Biochemist: The target is the Mycoplasmatota protein annotated as dinitrogenase iron-molybdenum cofactor: MLVVAIAVKDNLIAQHFGHCDYFKVYEVENNQIKNDYQIKNPPHQKGALPNFLYQNNINVVITGNLGEMAVNNLVNLGIEAIRGVEGQPEEIIKKYLNNTLESSNVICEEHQNHNH

The starting nanobody, numbered sequentially along its chain, is: QVQLVESGGGSVQAGGSLRLSCAASGSLSGMFRVGWFRQAPGKEREGVAALFTRSGRAYYANSVKGRFTVSLDNAKNTVYLQMNSLKPEDTALYYCAARRPGGAGGAGVEGYDYWGQGTQVTVSA

This is the structural model for those sequences.
Amino acid sequence: MLVVAIAVKDNLIAQHFGHCDYFKVYEVENNQIKNDYQIKNPPHQKGALPNFLYQNNINVVITGNLGEMAVNNLVNLGIEAIRGVEGQPEEIIKKYLNNTLESSNVICEEHQNHNH
Amino acid sequence: QVQLVESGGGSVQAGGSLRLSCAASGSLSGMFRVGWFRQAPGKEREGVAALFTRSGRAYYANSVKGRFTVSLDNAKNTVYLQMNSLKPEDTALYYCAARRPGGAGGAGVEGYDYWGQGTQVTVSA
Repeated sequence: MLVVAIAVKDNLIAQHFGHCDYFKVYEVENNQIKNDYQIKNPPHQKGALPNFLYQNNINVVITGNLGEMAVNNLVNLGIEAIRGVEGQPEEIIKKYLNNTLESSNVICEEHQNHNH
Repeated sequence: QVQLVESGGGSVQAGGSLRLSCAASGSLSGMFRVGWFRQAPGKEREGVAALFTRSGRAYYANSVKGRFTVSLDNAKNTVYLQMNSLKPEDTALYYCAARRPGGAGGAGVEGYDYWGQGTQVTVSA
């Protein structure tokens, strides 16, 4: 069972990982969606979201913008981080499963920073 | 059940290059993550490079960034590690590993389900 979380704000993918309203979670088996639900974004704790997702058995997180430190933290927890994505969660999950999801994981040279 | 077999190890002088291969008996494209680990004498096994099979995104240990490249050939069902600008500290037994979709576990050894026997890489000064 692969567990995919999409950060959501205002019914669209959240443009900032830490400012989403909730995560839309899809449980996937044999490339088919078997279940979906929502997990509310937890109370404010800086840097706590990667561990929160790990504790919820999330394997993949998809979001708009995501800092390099957060990507590294997620990868160290065994979570695939997909950033630079736009659209609605229902469209995004289909593209992910069909291997057609467009993602920008290229770090902008002007914004490369360990603390952001 | 997936079997992984590494090859391509050997001896090389510092600054040289090697390409490691990991052939799998089962589908690697059906895995969640594939990767390379290494273990130097007297040290713990450490992650070197990993690739998420669906996105094709690769991640590297800081000590090898810019020098090593991991790749997956789905048609040949083989994972590669291209190692350039080799240094004596890269001397180690190199392991291929794969993780099935789902489950728990981080980026370390505990996060992988299948392992090869390893191939030796020796880099002389």

Structural biologist: Every structure and binding outcome here is computed, not measured.

Biochemist: What happens when the binder's CDR2 has phenylalanine 52 changed to isoleucine and tyrosine 59 to phenylalanine?

Structural biologist: The modelled interaction gets much weaker. In the starting design, our template, Phe52 rests against target Ile79 and Glu80, and Tyr59 against target Val71 and Val75. The variant cannot be placed reliably, so I cannot say whether the lost ring or the lost hydroxyl matters more.

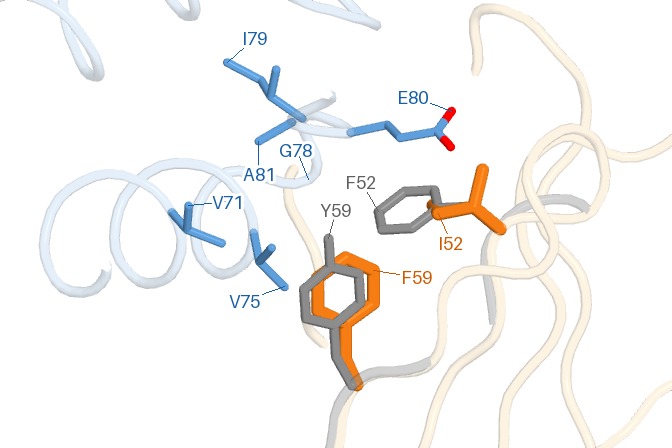
Phenylalanine 52 to isoleucine and tyrosine 59 to phenylalanine, overlaid on the template's pose, with old side chains gray, new ones orange and target residues, including Val71, Val75, Ile79 and Glu80, blue. These views use one predicted model apiece and draw its polar contacts as dashes; the text follows the consensus of the predictions, so the two can differ.

Biochemist: And glycine 106 to threonine with alanine 107 to glycine, in CDR3?

Structural biologist: The pair is expected to enhance affinity and becomes the template. Gly106 only grazed the target, whereas Thr106 packs against its Tyr54 and Leu77, plausibly burying more nonpolar surface. Gly107 gives up packing against target Asn76 but keeps their backbone hydrogen bond, and binder Phe52 gains contact with target Val75. Either change could be responsible.

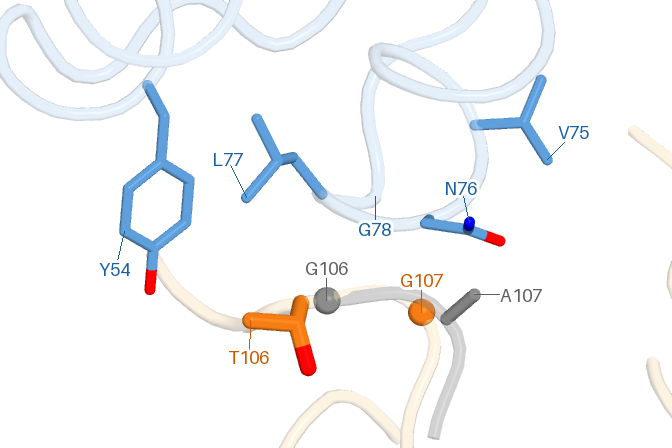
Glycine 106 to threonine and alanine 107 to glycine, near target Tyr54, Asn76 and Leu77.

Biochemist: What about alanine 104 to lysine, in the same loop?

Structural biologist: It is superior by the score, so the template takes it on. Ala104 just brushed target Asn57. Lysine's long hydrocarbon stem and terminal amine suit this spot, where it lies against target Tyr54 and hydrogen bonds to Gln55 on the same helix.

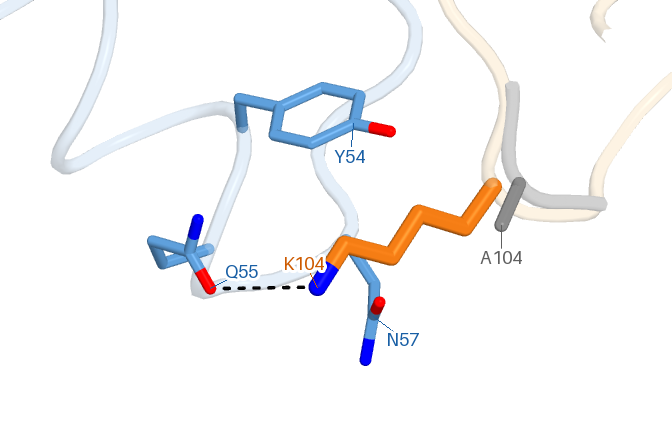
Alanine 104 to lysine, with target Tyr54, Gln55 and Asn57.

Biochemist: Tyrosine 59 to valine with glycine 107 to aspartate?

Structural biologist: That is expected to hurt badly, and no dependable pose emerges. Valine may be too short to cover target Val71 and Val75, while aspartate brings a charge beside the backbone bond to target Asn76.

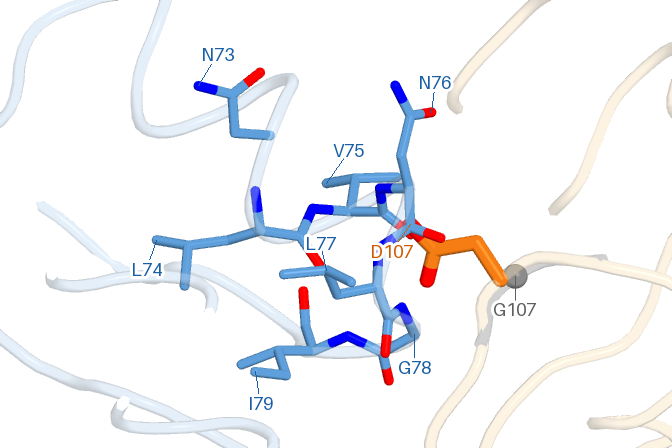
Glycine 107 to aspartate, overlaid on the template's pose near target Val75, Asn76 and Leu77.

Biochemist: Suppose tyrosine 59 to valine comes with glycine 107 to arginine?

Structural biologist: It is far inferior by the score, again with an uncertain placement. Opposite charges at binder position 107 fare alike, which casts suspicion on the shared loss of Tyr59 without proving it.

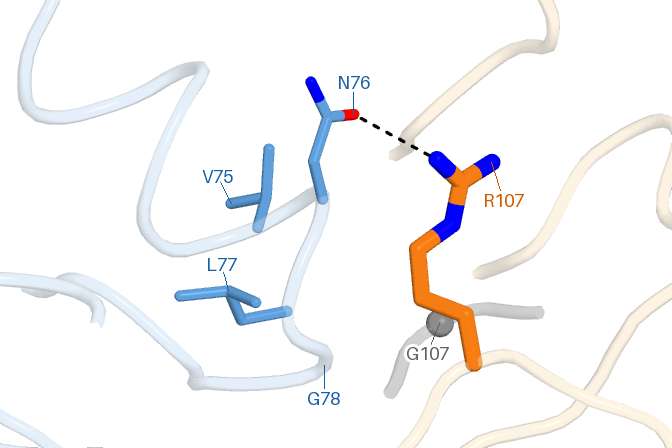
Glycine 107 to arginine, with target Val75, Asn76, Leu77 and Gly78.

Biochemist: And glycine 107 to phenylalanine alone?

Structural biologist: It is expected to reduce affinity. Phe107 keeps the backbone bond and adds packing against target Val75 and Asn76. Binder Pro101 and Lys104 also gain packing, against target Leu2 and Gln55 respectively. These contacts do not explain the decline.

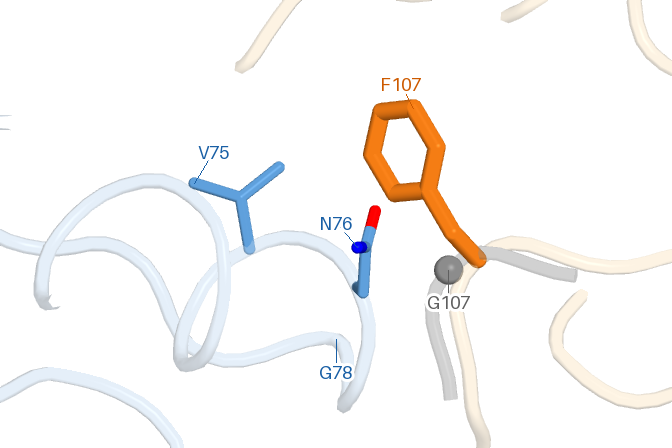
Glycine 107 to phenylalanine, beside target Val75, Asn76 and Gly78.

Biochemist: How does glycine 103 to serine, also in CDR3, fare?

Structural biologist: The modelled interaction gets weaker. Gly103's backbone hydrogen bond to target Asn59 disappears, as does the bond from binder Lys104 to target Gln55. Glycine may permit a loop shape that serine disfavors.

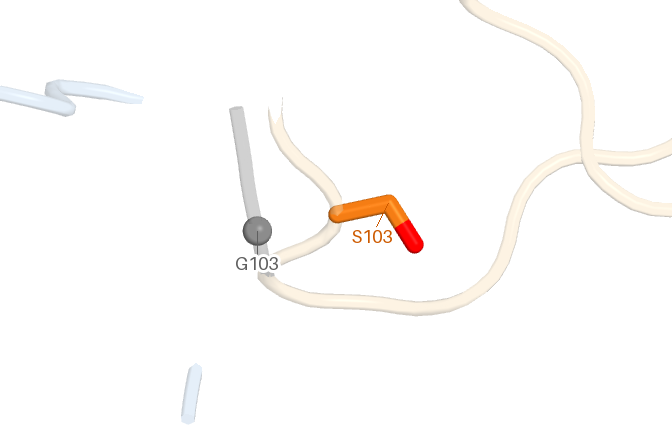
Glycine 103 to serine, with no target residue close enough to be drawn.

Biochemist: What of serine 55 to threonine and glycine 56 to leucine in CDR2, plus glycine 107 to phenylalanine?

Structural biologist: Together they are expected to reduce affinity greatly. Thr55 keeps serine's hydrogen bond to target Glu80 and adds packing there, while position 56 still makes no lasting contact. Phe107 meets target Val75 and Gly78, but its backbone bond to Asn76 is gone. Binder Phe52 also loses target Val75, and binder Thr106 loses target Tyr54, suggesting that the loops sit less well.

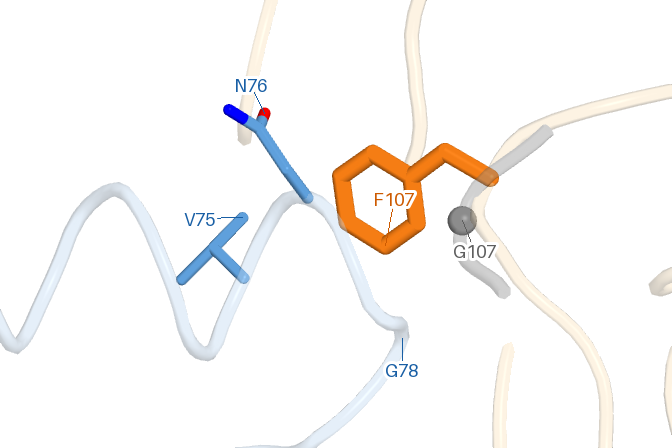
Glycine 107 to phenylalanine, among target Val75, Asn76 and Gly78.

Biochemist: Phenylalanine 52 to arginine, lysine 104 to alanine and valine 109 to proline?

Structural biologist: This variant is much inferior by the score, and its binding mode is unresolved. Arginine puts a charge where a ring met target Val75, Ile79 and Glu80, and alanine undoes the earlier lysine gain. Binder Val109 has no steady partner, though proline could distort CDR3.

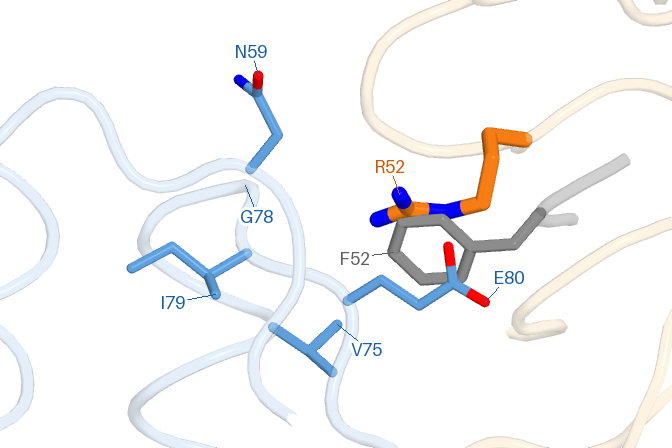
Phenylalanine 52 to arginine, near target Val75, Ile79 and Glu80.

Biochemist: What about just serine 55 to threonine and glycine 107 to phenylalanine?

Structural biologist: The modelled interaction gets much weaker. Both positions keep their hydrogen bonds and add packing, and binder Arg54 gains a bond to target Tyr96, so the contacts offer no explanation. In this setting, threonine appears to deepen the loss seen with Phe107 alone.

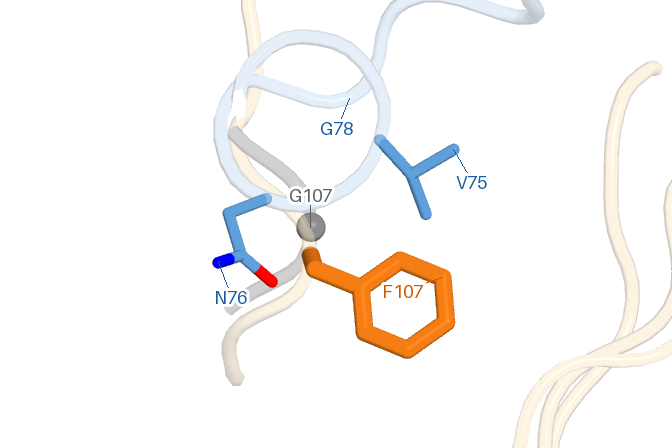
Glycine 107 to phenylalanine, shown with target Val75, Asn76 and Gly78.

Biochemist: And arginine 54 to tyrosine, lysine 104 to tyrosine and glycine 107 to proline?

Structural biologist: They are expected to hurt severely, leaving no trustworthy pose. In CDR2, Arg54 hydrogen bonds to target Asn31 and Asn99 and the backbone of Tyr96 and Leu97, a network one tyrosine hydroxyl could hardly reproduce. Lysine's amine also goes, and proline lacks a backbone NH, possibly disturbing the pairing with target Asn76.

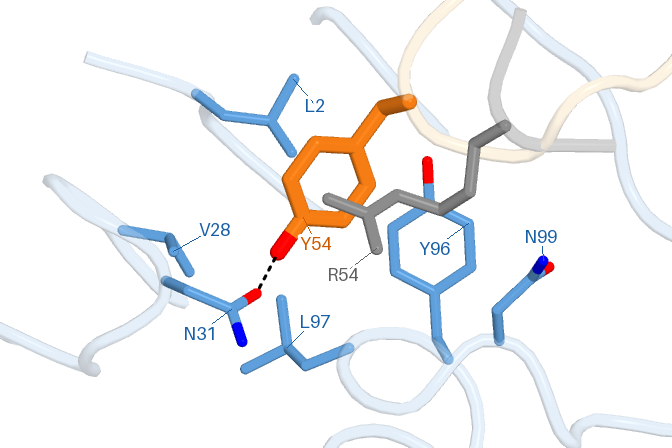
Arginine 54 to tyrosine, with target Asn31, Tyr96, Leu97 and Asn99.

Biochemist: How about one change per CDR: arginine 33 to glutamine, phenylalanine 52 to tyrosine and glycine 102 to proline?

Structural biologist: By the score, that is far inferior, with no reliable placement. Glutamine may not reach the backbone of target Val75 as Arg33 does, tyrosine adds a hydroxyl to a packed site, and proline stiffens a stretch skimming target Met1, Leu2 and Asn59. Their effects cannot be separated.

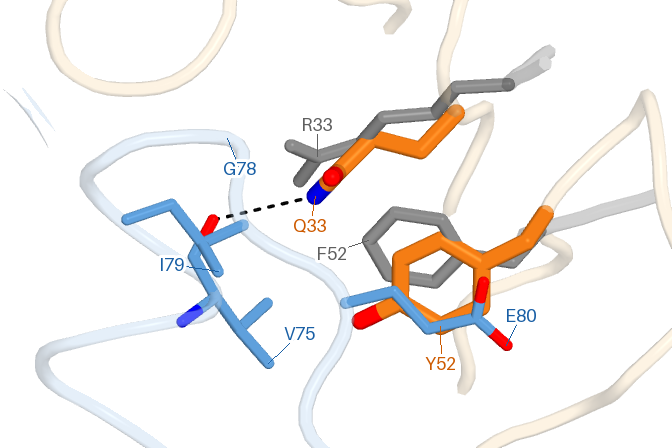
Phenylalanine 52 to tyrosine and arginine 33 to glutamine, near target Val75, Gly78, Ile79 and Glu80.

Biochemist: Serine 55 to threonine and glycine 107 to phenylalanine, with arginine 99 to glutamine in CDR3?

Structural biologist: The modelled interaction gets stronger, and all three enter the template. The same variant without Gln99 fares far worse, so that change makes the difference in this combination. Yet Gln99 has no steady target contact, and Arg99 only grazed target Asn59 and Gly78. Perhaps removing its bulk or charge lets CDR3 settle differently.

Binder Pro101 now pairs backbones with target Met1 and packs against Leu2. Thr55 bonds to target Glu80 and touches Ile82, Arg54 gains a bond to target Tyr96, and Phe107 keeps the backbone bond to target Asn76. In exchange, binder Lys104 loses its hydrogen bond and Thr106 its packing.

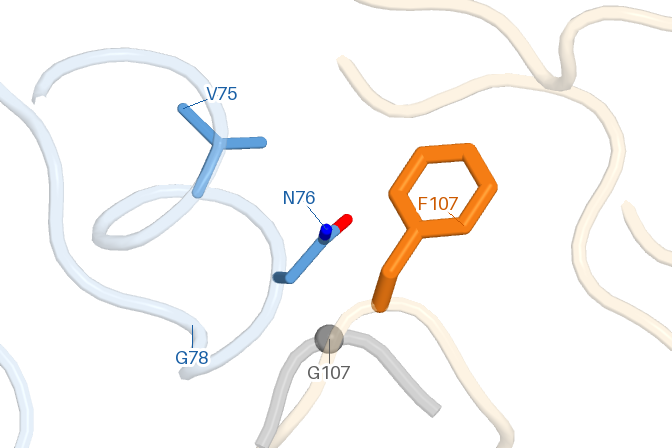
Glycine 107 to phenylalanine, next to target Val75, Asn76 and Gly78.

Biochemist: What does glycine 105 to threonine do in CDR3?

Structural biologist: It is expected to reduce affinity sharply. Gly105 lightly touched target Tyr54, Leu77 and Gly78. Threonine presses against target Asn59 and Gly78, but binder Pro101 loses its bond to target Met1, so the branched side chain may displace the loop.

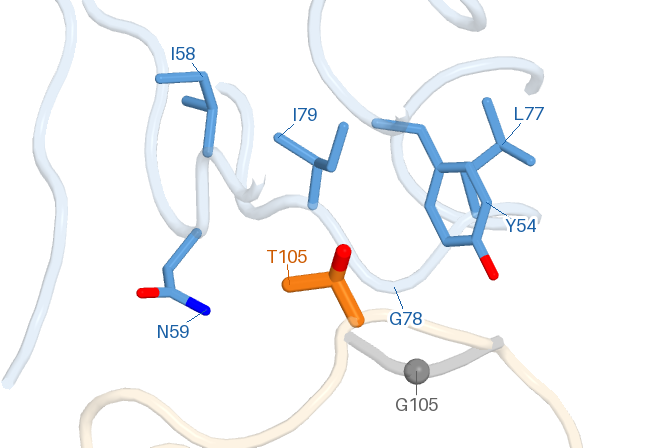
Glycine 105 to threonine, with target Tyr54, Asn59, Leu77 and Gly78.

Biochemist: And phenylalanine 32 to methionine in CDR1, with glycine 103 to alanine?

Structural biologist: That pair is expected to hurt greatly, and its pose is in doubt. Phe32 spans target Leu2, Asn59, Val60 and Glu80, which flexible methionine may cover less well. Alanine, like serine before it, could upset Gly103's backbone bond to target Asn59.

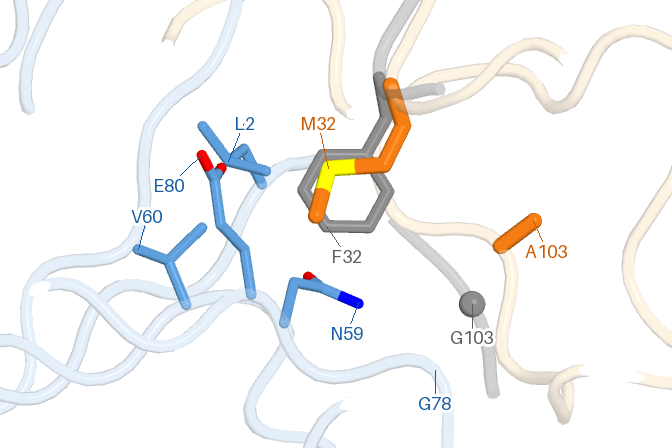
Phenylalanine 32 to methionine and glycine 103 to alanine, near target Leu2, Asn59, Val60 and Glu80.

Biochemist: Phenylalanine 32 to leucine with glycine 105 to arginine?

Structural biologist: The modelled interaction gets far weaker, and the binder shifts. Of the ring's partners, Leu32 retains only target Asn59. Arg105 reaches target Tyr54, Asn57 and the backbone of Ile58. Other contacts form too, but binder Arg54 loses its bond to the target Tyr96 backbone, Thr55 its packing and Gly103 its bond. The new arrangement apparently fails to compensate.

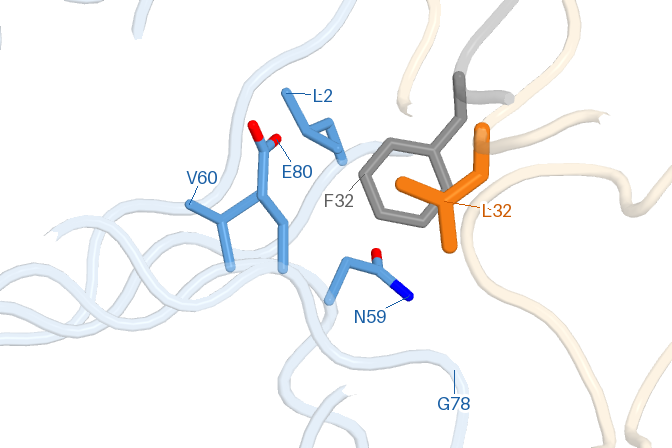
Phenylalanine 32 to leucine, with target Leu2, Asn59, Val60 and Glu80.

Biochemist: What about phenylalanine 52 to leucine and proline 101 to glycine?

Structural biologist: The result is far inferior by the score. Leu52 keeps target Glu80 but loses Ile79, and Gly101 merely skims target Met1 and Leu2, with the backbone bond passing to binder Gly102. Binder Arg54 gains a salt bridge to target Glu80 while losing its bonds to Asn31 and Tyr96. Poorer packing and a looser loop may both contribute.

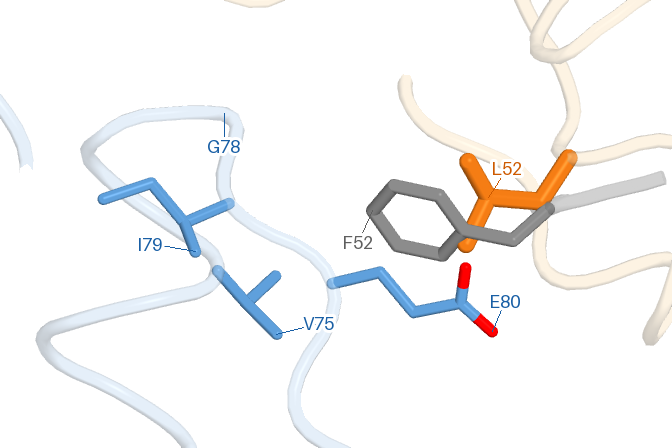
Phenylalanine 52 to leucine, beside target Val75, Ile79 and Glu80.

Biochemist: And glycine 102 to alanine, in CDR3?

Structural biologist: It is expected to hurt a great deal. Glycine hardly touched the target, and alanine gains a backbone hydrogen bond to its Asn59, so contacts do not account for this. The loop may need backbone angles that favor glycine.

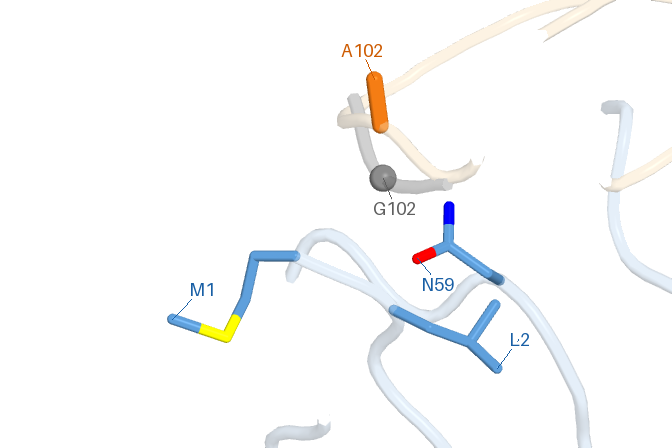
Glycine 102 to alanine, with target Met1, Leu2 and Asn59.

Biochemist: Which design comes out best overall?

Structural biologist: The template carrying Thr55, Gln99, Lys104, Thr106 and Phe107, which is far superior to the start by the score and has a confidently predicted interface: QVQLVESGGGSVQAGGSLRLSCAASGSLSGMFRVGWFRQAPGKEREGVAALFTRTGRAYYANSVKGRFTVSLDNAKNTVYLQMNSLKPEDTALYYCAAQRPGGKGTFGVEGYDYWGQGTQVTVSA

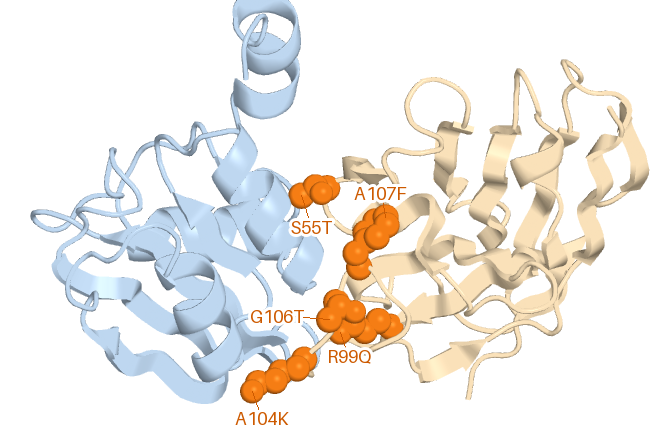
The whole final complex, target pale blue and binder pale orange, with side chains that differ from the start as orange spheres.

Biochemist: So what does this target want from a binder?

Structural biologist: The predictions favor aromatic rings at binder positions 32, 52 and 59: Phe32 over target Leu2 and Val60, Phe52 against target Ile79 and Glu80, and Tyr59 on target Val71 and Val75. They also favor Arg54, donating hydrogen bonds around target Asn31, Tyr96 and Asn99. All of these are replaced only alongside other changes, so their individual importance is inferred. A small hydroxyl side chain at binder position 55 meets target Glu80, and binder Arg57 reaches target Ser103 and Asn105.

In CDR3, they favor a long lysine at 104 against target Tyr54 and Gln55, and backbone bonds from positions 101, 103 and 107 to target Met1, Asn59 and Asn76 respectively. They disfavor side chains at the binder's glycines 102, 103 and 105, even when new contacts form, and they favor Thr55 with Phe107 only when Gln99 comes too.